The target is a bacterial protein containing a PadR transcription regulator N-terminal domain.

Target sequence: MNTKNYFLSGVTELLILAILSKKDAYVYEIVKIINNESQDAFSLSLNTIYASTYKLENERKISEYSKRVGKKRTRVYYHIEEAGLEYLYDLMNNYRIITSKVNDILDLFTDDELNMGGHSNNE

Starting minibinder: NDSEEESKKILKKHLYILKRVLAVSKGKPEKYADALAEILFALGDVDFEKAERALEELERKVQ

Computed backbone of the complex, before any changes:
Amino acid sequence: MNTKNYFLSGVTELLILAILSKKDAYVYEIVKIINNESQDAFSLSLNTIYASTYKLENERKISEYSKRVGKKRTRVYYHIEEAGLEYLYDLMNNYRIITSKVNDILDLFTDDELNMGGHSNNE
Amino acid sequence: NDSEEESKKILKKHLYILKRVLAVSKGKPEKYADALAEILFALGDVDFEKAERALEELERKVQ
Repeated sequence: MNTKNYFLSGVTELLILAILSKKDAYVYEIVKIINNESQDAFSLSLNTIYASTYKLENERKISEYSKRVGKKRTRVYYHIEEAGLEYLYDLMNNYRIITSKVNDILDLFTDDELNMGGHSNNE
Repeated sequence: NDSEEESKKILKKHLYILKRVLAVSKGKPEKYADALAEILFALGDVDFEKAERALEELERKVQ
């Protein structure tokens, strides 16, 4: 499939929880923040966000409530719970460690090795 | 309490529709991307009639 979607599946919960750690939000706001702040490098679908919020809510890491906004509009908002904050911290720490180590490994093999797709090194 | 009771009804219906969307899109959400977007936009607007109508159409197509 799409290589962007491959990487997005691993960070969707991290991004949702990070956003909710700053303010309660509804799904459109979450999608808008992710897509705008990544300059559309990440194009998360509503289905992906809803699947993640459903899972996080079942695990009691977030909660949901309805809120009337403006004149007649109702929205379903999400709120991060204590368990969600603990999980967010763990995800952030592991993300930093893993991405740092992945970059260290990739730096050993950039350009020549990637172009050759596993060719033998120059001798 | 009245506001709380109304909120519970909205959340219950929201969850009911969401469960059905996730079931119908299971494993292959990109295959039904346009239909899912229509349903989920309506769900985000809390327009349950529109969301259910569009979801029923997709469920028939997948069956």

All structures and binding effects described here are computed, not measured.

Problem: Binder P29 sits in a loop and only grazes target N47. What does the substitution P29->E do?

Solution: The variant is predicted to bind more tightly and becomes the parent, the design on which further substitutions are made. E29 has just as little contact with N47, so the interface does not explain the gain.

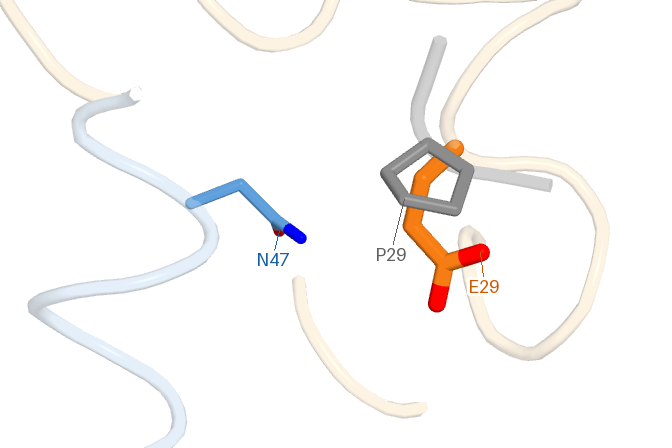
P29->E near target N47, with the old side chain in gray, the new one in orange and target residues in blue. The close-ups each come from a single predicted structure, whose polar contacts are dashed; some don't hold up in repeat predictions, and the text doesn't count them.

Problem: Binder L11, in helix 1, rests against target E64, Y65 and V76. How does L11->H fare?

Solution: The calculation disfavors it, and L11 stays. H11 and binder H14 form hydrogen bonds to E64, but position 11 no longer reaches Y65 or V76, and several helix 2 contacts change. The polar bonds probably fail to repay the lost nonpolar packing.

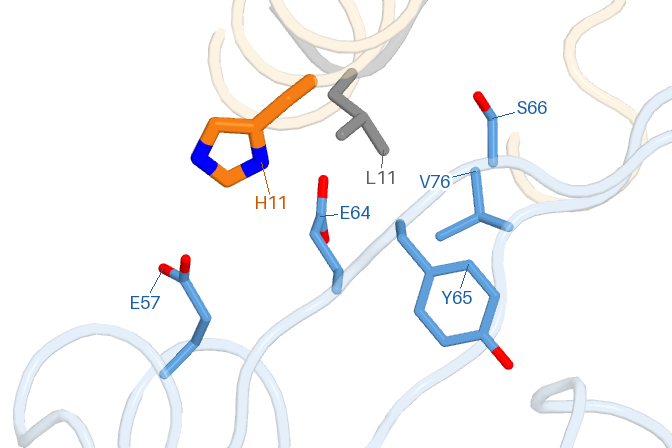
L11->H among target E64, Y65, S66 and V76.

Problem: One turn along helix 1, binder L15 lies against target Y54. What follows from L15->R?

Solution: This variant is predicted to bind much more tightly and is the new parent. R15 exchanges the Y54 contact for salt bridges with target E57 and E64. A long, positive side chain likely suits this acidic patch, whose charge leucine cannot complement.

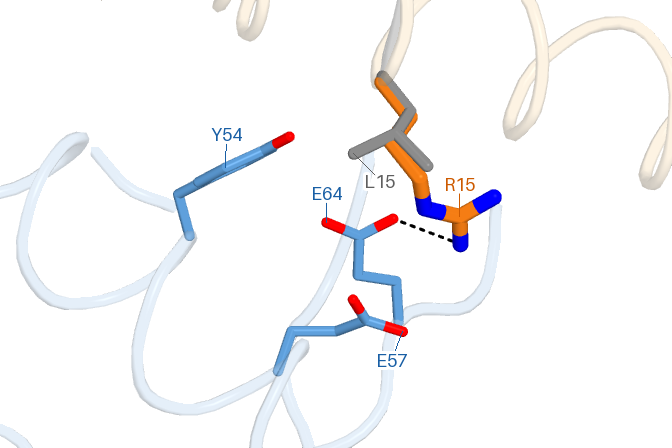
L15->R with target Y54, E57 and E64.

Problem: With R15 in place, binder L11 still touches target E64, Y65 and V76. What is the effect of L11->N?

Solution: The variant is predicted to bind more weakly and is set aside. N11 stays against E64 and Y65 and hydrogen bonds to the E64 backbone, but loses V76. Histidine also gave up V76, which suggests that this hydrophobic contact is worth more than an added hydrogen bond.

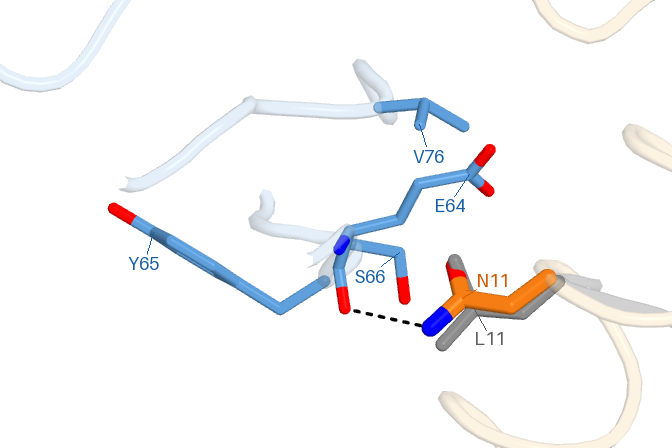
L11->N beside target E64, Y65, S66 and V76.

Problem: In helix 2, binder L40 nestles against target L46, N47 and Y50. How does L40->Y compare with the parent?

Solution: Predicted binding is about the same, so the parent keeps L40. The tyrosine touches the same residues and adds a hydrogen bond to N47. That bond may do little more than replace the bonds these groups would otherwise make with water.

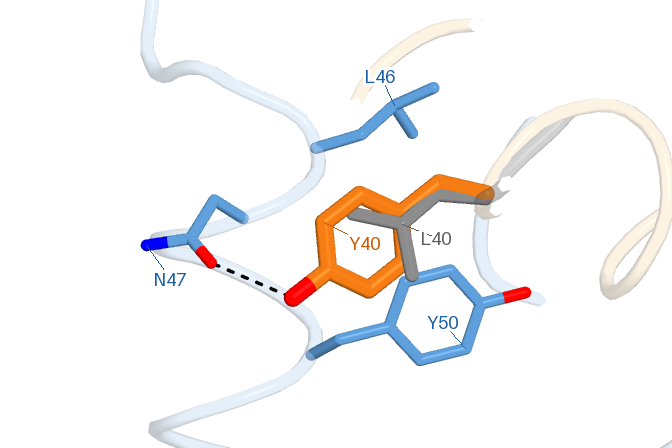
L40->Y against target L46, N47 and Y50.

Problem: Binder H14, in helix 1, leans on target V76. What happens with H14->V?

Solution: It is strongly disfavored by the calculation, and H14 remains. V14 hardly reaches V76, and a hydrogen bond from binder D45 to target Y28 also disappears. Although more hydrophobic, valine is probably too short to fill this space, and its branching near the backbone is a poor match for a helix.

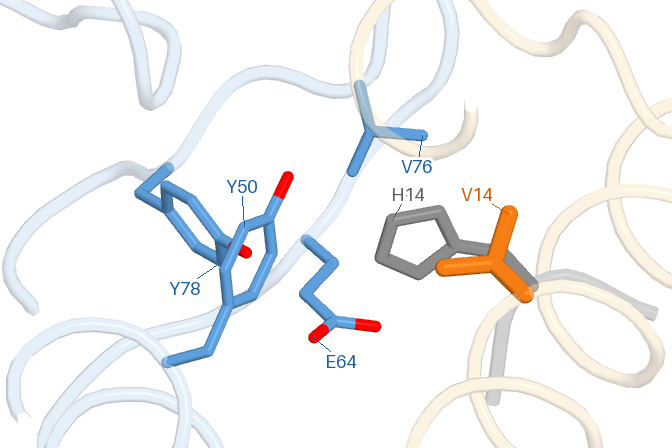
H14->V with target Y50, E64, V76 and Y78.

Problem: Binder L18, also in helix 1, meets the rings of target Y50 and Y54. What does L18->F do to the design?

Solution: The variant is predicted to bind far more weakly, leaving the parent unchanged. F18 touches both tyrosines and also target A51, while binder L22 loses A51 and binder D45 loses its bond to target Y28. The rigid ring may fit this space less well than leucine does.

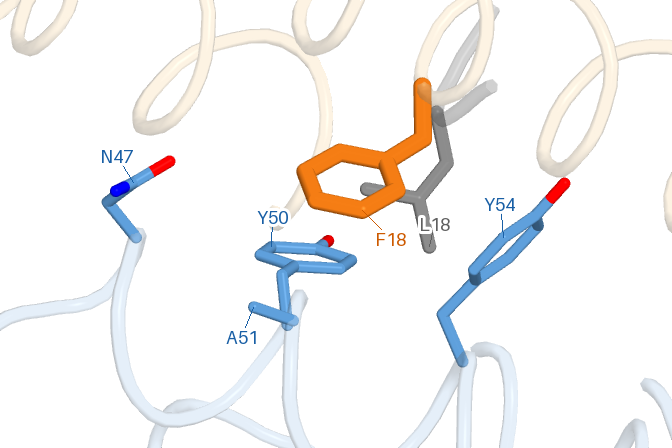
L18->F near target N47, Y50, A51 and Y54.

Problem: In helix 2, binder L40 contacts target L46, N47 and Y50, and binder L43 also contacts Y50. What comes of combining L40->Y and L43->V?

Solution: The pair is favored by the calculation, and both substitutions enter the parent. Y40 retains leucine's contacts and hydrogen bonds to N47, while V43 still touches Y50. Since L40->Y alone made no difference, the gain seems to need V43, either by itself or in partnership. A smaller residue at 43 may let the bulkier Y40 settle around Y50.

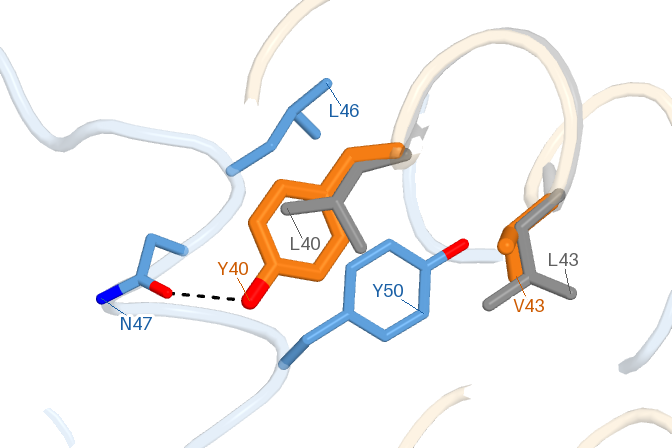
L40->Y and L43->V around target L46, N47 and Y50.

Problem: Binder E30 is a loop residue with no lasting contact with the target. Does E30->D change anything?

Solution: The calculation has no real preference, and E30 is retained. D30 does not engage the target either. Shortening a side chain off the interface while preserving its charge presumably alters little that the target can sense.

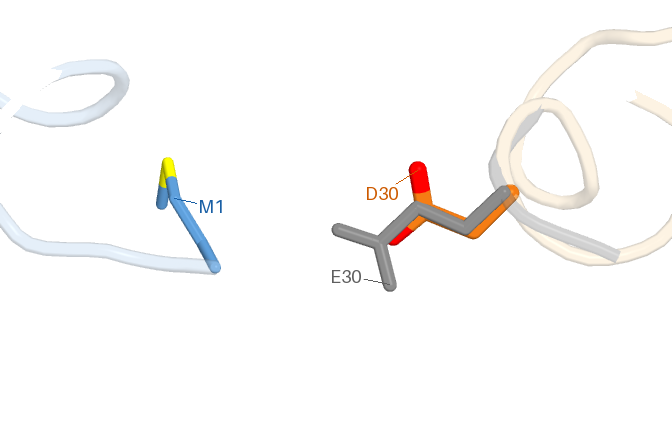
E30->D, shown with target M1.

Problem: Binder L18 lies against target Y50 and Y54, and binder V46, in the loop after helix 2, lies against target T74 and R75. How do L18->P and V46->N fare together?

Solution: Much weaker binding is predicted, and neither is kept. P18 holds on to Y50 but loses Y54, and N46 trades valine's packing for a hydrogen bond to the T74 backbone. Binder I10 leaves target S66, while binder H14 gains target Y78. Proline may distort helix 1, though this variant cannot separate the two substitutions.

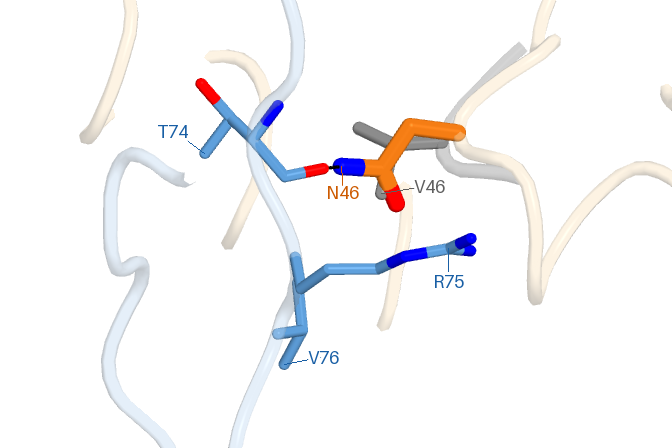
V46->N beside target T74, R75 and V76.

Problem: The parent now carries Y40 and V43, and its L18 still meets target Y50 and Y54. What does L18->F do in this setting?

Solution: Again the calculation strongly disfavors it, and L18 stays. F18 touches both tyrosines, but this time binder K19 loses contact with Y54. In both settings a neighbor comes away from the target, consistent with phenylalanine being too bulky here.

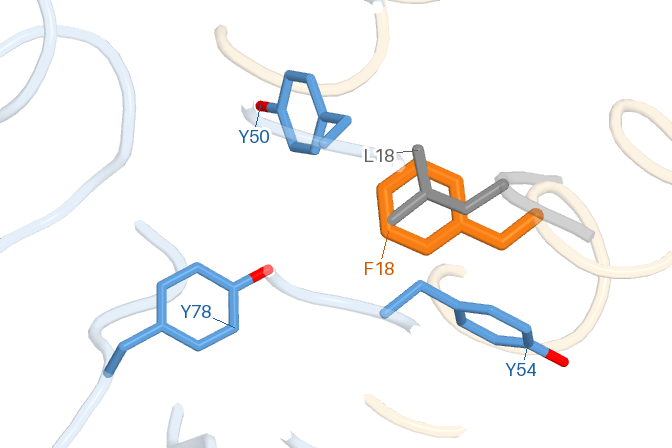
L18->F with target Y50, Y54 and Y78.

Problem: Binder L18 touches target Y50 and Y54, while binder Y40 covers target L46, N47 and Y50 and hydrogen bonds to N47. What results from L18->E with Y40->L?

Solution: The variant is predicted to bind far more weakly and is dropped. E18 keeps both tyrosine contacts and hydrogen bonds to target Y78, but brings its negative charge close to target E64. L40 lacks the bond to N47, and binder G44 and D45 lose hydrogen bonds to target R75 and Y28, respectively. Charge repulsion is a plausible cause, although the change at 40 may contribute.

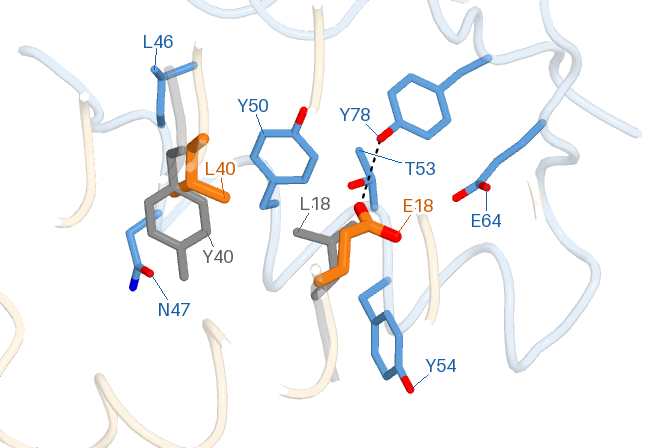
Y40->L and L18->E with target L46, N47, Y50, Y54, E64 and Y78.

Problem: Back in the loop, binder E29 only brushes target N47. Where does E29->T leave the design?

Solution: Predicted binding is essentially unchanged, and E29 stays. T29 likewise skims N47. Binder L22 gains contact with target Y50 and binder S25 hydrogen bonds to N47, with no net benefit. Because threonine does as well as glutamate, the earlier gain may reflect removing proline more than adding charge.

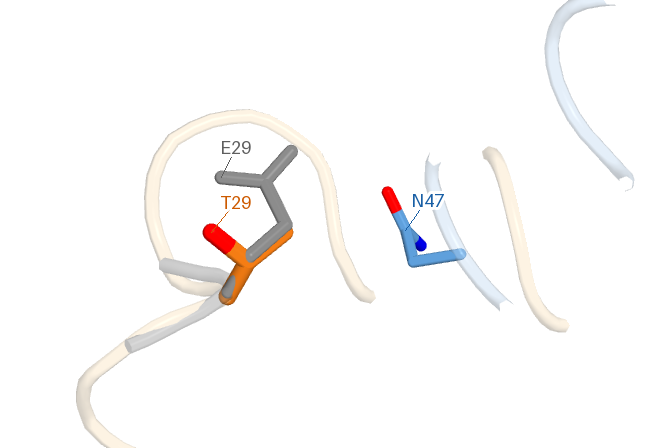
E29->T near target N47.

Problem: Binder Y40 sits against target L46, N47 and Y50. Its helix 2 neighbor F41 touches target Y28 and L46 and hydrogen bonds to Y28 through its backbone. What do Y40->R and F41->P do?

Solution: Together they are strongly disfavored by the calculation, so the parent stands. R40 loses Y50 and the hydrogen bond to N47, and P41 retains only the backbone bond. Binder L22, S25 and E29 gain contacts that evidently do not compensate. Lost aromatic packing and a proline within the helix could each be responsible.

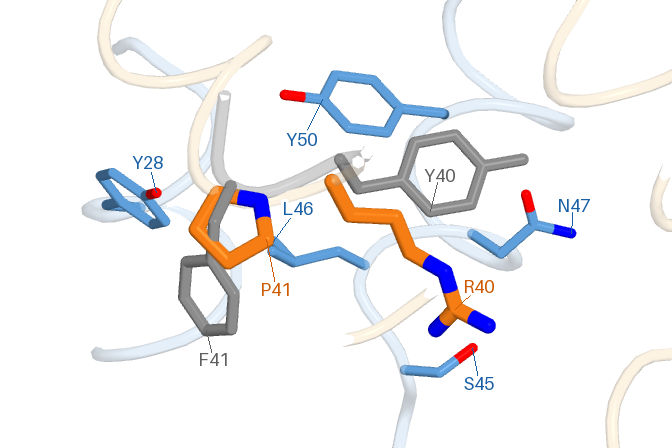
Y40->R and F41->P with target Y28, L46, N47 and Y50.

Problem: Binder L22, in helix 1, contacts target A51 and Y54. Binder D45, in helix 2, hydrogen bonds to target Y28 and forms salt bridges with target R73 and R75. How does the design respond to L22->Q with D45->S?

Solution: It is predicted to bind more weakly, and neither substitution is carried forward. Q22 keeps Y54 but loses A51, and S45 bonds to Y28 but cannot form the salt bridges. Binder F41 also leaves target L46, and binder G44 loses its bond to R75. The cost may come from lost charge pairing, reduced packing or both.

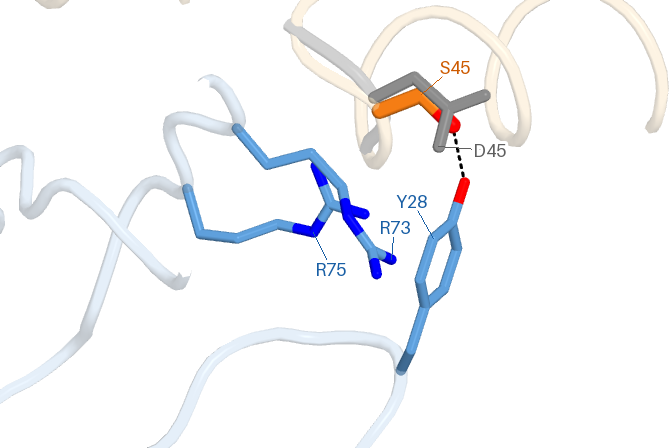
D45->S with target Y28, R73 and R75.

Problem: Binder Y40 lies across target L46, N47 and Y50, with a hydrogen bond to N47. What about Y40->H?

Solution: The calculation disfavors it, and Y40 remains. H40 keeps the same partners and a bond to N47, so its own contacts do not explain the result. Elsewhere, binder L18 loses target Y54, which may mean that the smaller, more polar ring seats the binder differently.

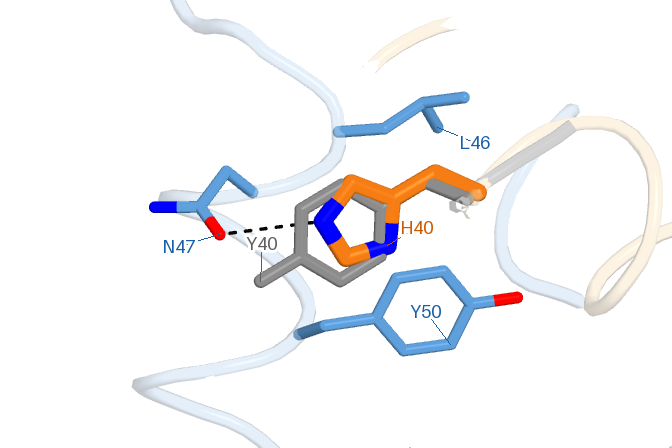
Y40->H against target L46, N47 and Y50.

Problem: The ring of binder F41 touches target Y28 and L46, and binder V43 touches target Y50. What is the effect of F41->A with V43->I?

Solution: The variant is predicted to bind about as tightly as the parent, which is retained. A41 loses the ring's contacts but preserves the backbone bond to Y28, and I43 still meets Y50. Binder D45 loses its bond to Y28, while binder S25 gains one to target N47. The F41 ring and the D45 hydrogen bond may be dispensable, unless the other changes offset their loss.

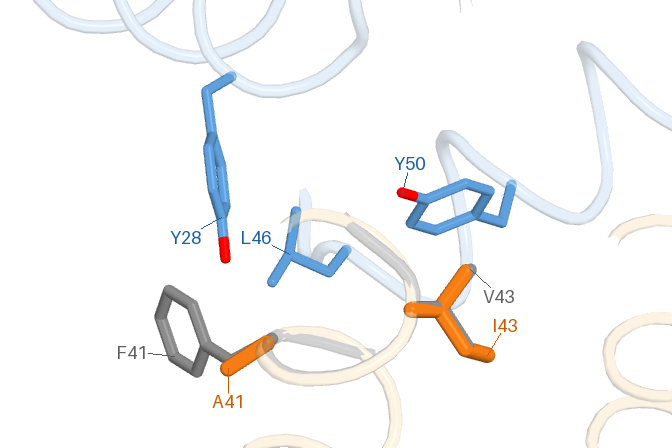
F41->A and V43->I with target Y28, L46 and Y50.

Problem: Binder S7, early in helix 1, hydrogen bonds to target S66, and binder V46 rests on target T74 and R75. How do S7->I and V46->N compare with the parent?

Solution: Weaker binding is predicted, and both are set aside. I7 touches S66 without a hydrogen bond, binder I10 loses S66, and binder D45 loses its bond to target Y28. N46 keeps valine's partners and adds hydrogen bonds to T74. The disruption around S66 may outweigh those additions, but neither substitution is tested alone.

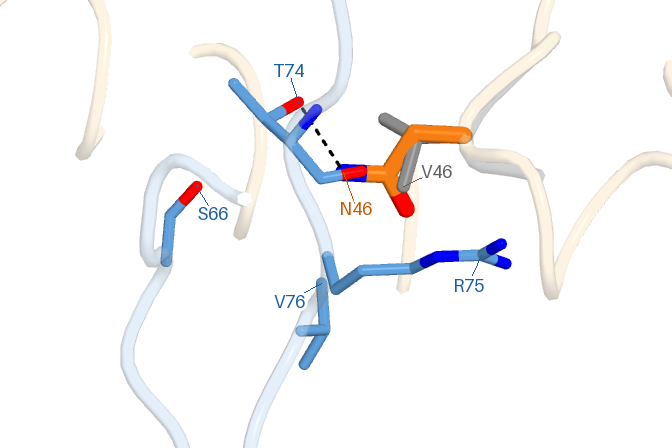
V46->N with target S66, T74, R75 and V76.

Problem: Binder L18 sits against target Y50 and Y54, with the acidic target residue E64 nearby. What does L18->K do?

Solution: This variant is predicted to bind much more weakly, so L18 is kept. K18 forms a salt bridge with E64 and a hydrogen bond to target Y78, and it still touches Y50. It loses Y54, however, and binder D45 loses its bond to target Y28. Even with a partner, a charge probably costs too much to bury in this aromatic site.

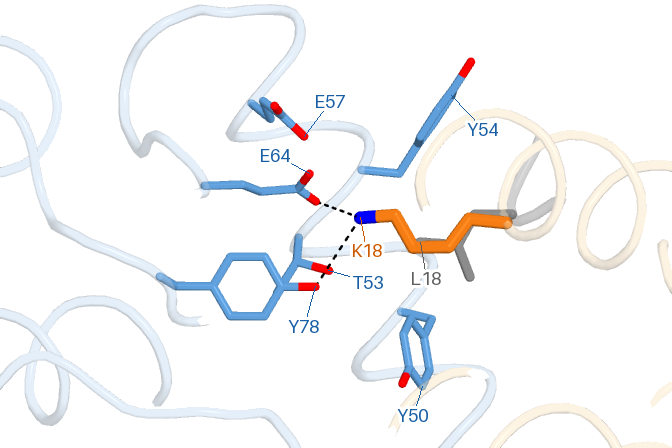
L18->K among target Y50, Y54, E57, E64 and Y78.

The best design overall carries P29->E, L15->R, L40->Y and L43->V. It is predicted to bind far more tightly than the starting minibinder, and its interface is modelled with confidence.

Final sequence: NDSEEESKKILKKHRYILKRVLAVSKGKEEKYADALAEIYFAVGDVDFEKAERALEELERKVQ

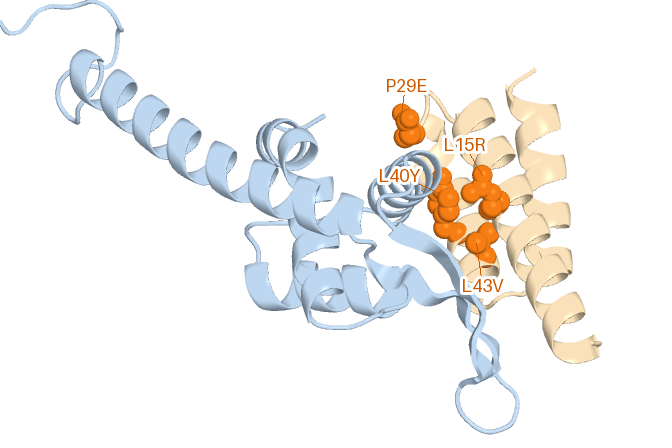
The final complex, with the target in pale blue, the binder in pale orange and side chains that differ from the start as orange spheres.

On binder helix 1, the predictions favor hydrophobic packing beside a well-placed positive charge. Arginine at 15 gives the largest gain, and in the final model it pairs with target E57 and hydrogen bonds to target N58. Leucine is preferred at 18, against target Y50 and Y54, with binder K19 and L22 also covering Y54. Binder L11 and H14 lie against target V76, and binder S7 and I10 meet target S66.

On helix 2, the predictions favor Y40 together with V43 around target Y50. An acidic residue at binder position 45 complements target R73 and R75, and binder V46 rests on target T74 and R75, although the evidence for both comes from paired substitutions. Binder position 41 may not need its ring, and the loop accepts glutamate or threonine at 29 and either acidic residue at 30.

The predictions argue against a bulky ring or a charge at binder position 18, polar residues at 11, valine at 14, histidine at 40 and proline at 29. Both variants that put proline into a helix are also strongly disfavored, though each carries another substitution. At positions 11 and 18, a new hydrogen bond or salt bridge is not predicted to make up for the loss of a well-fitted leucine.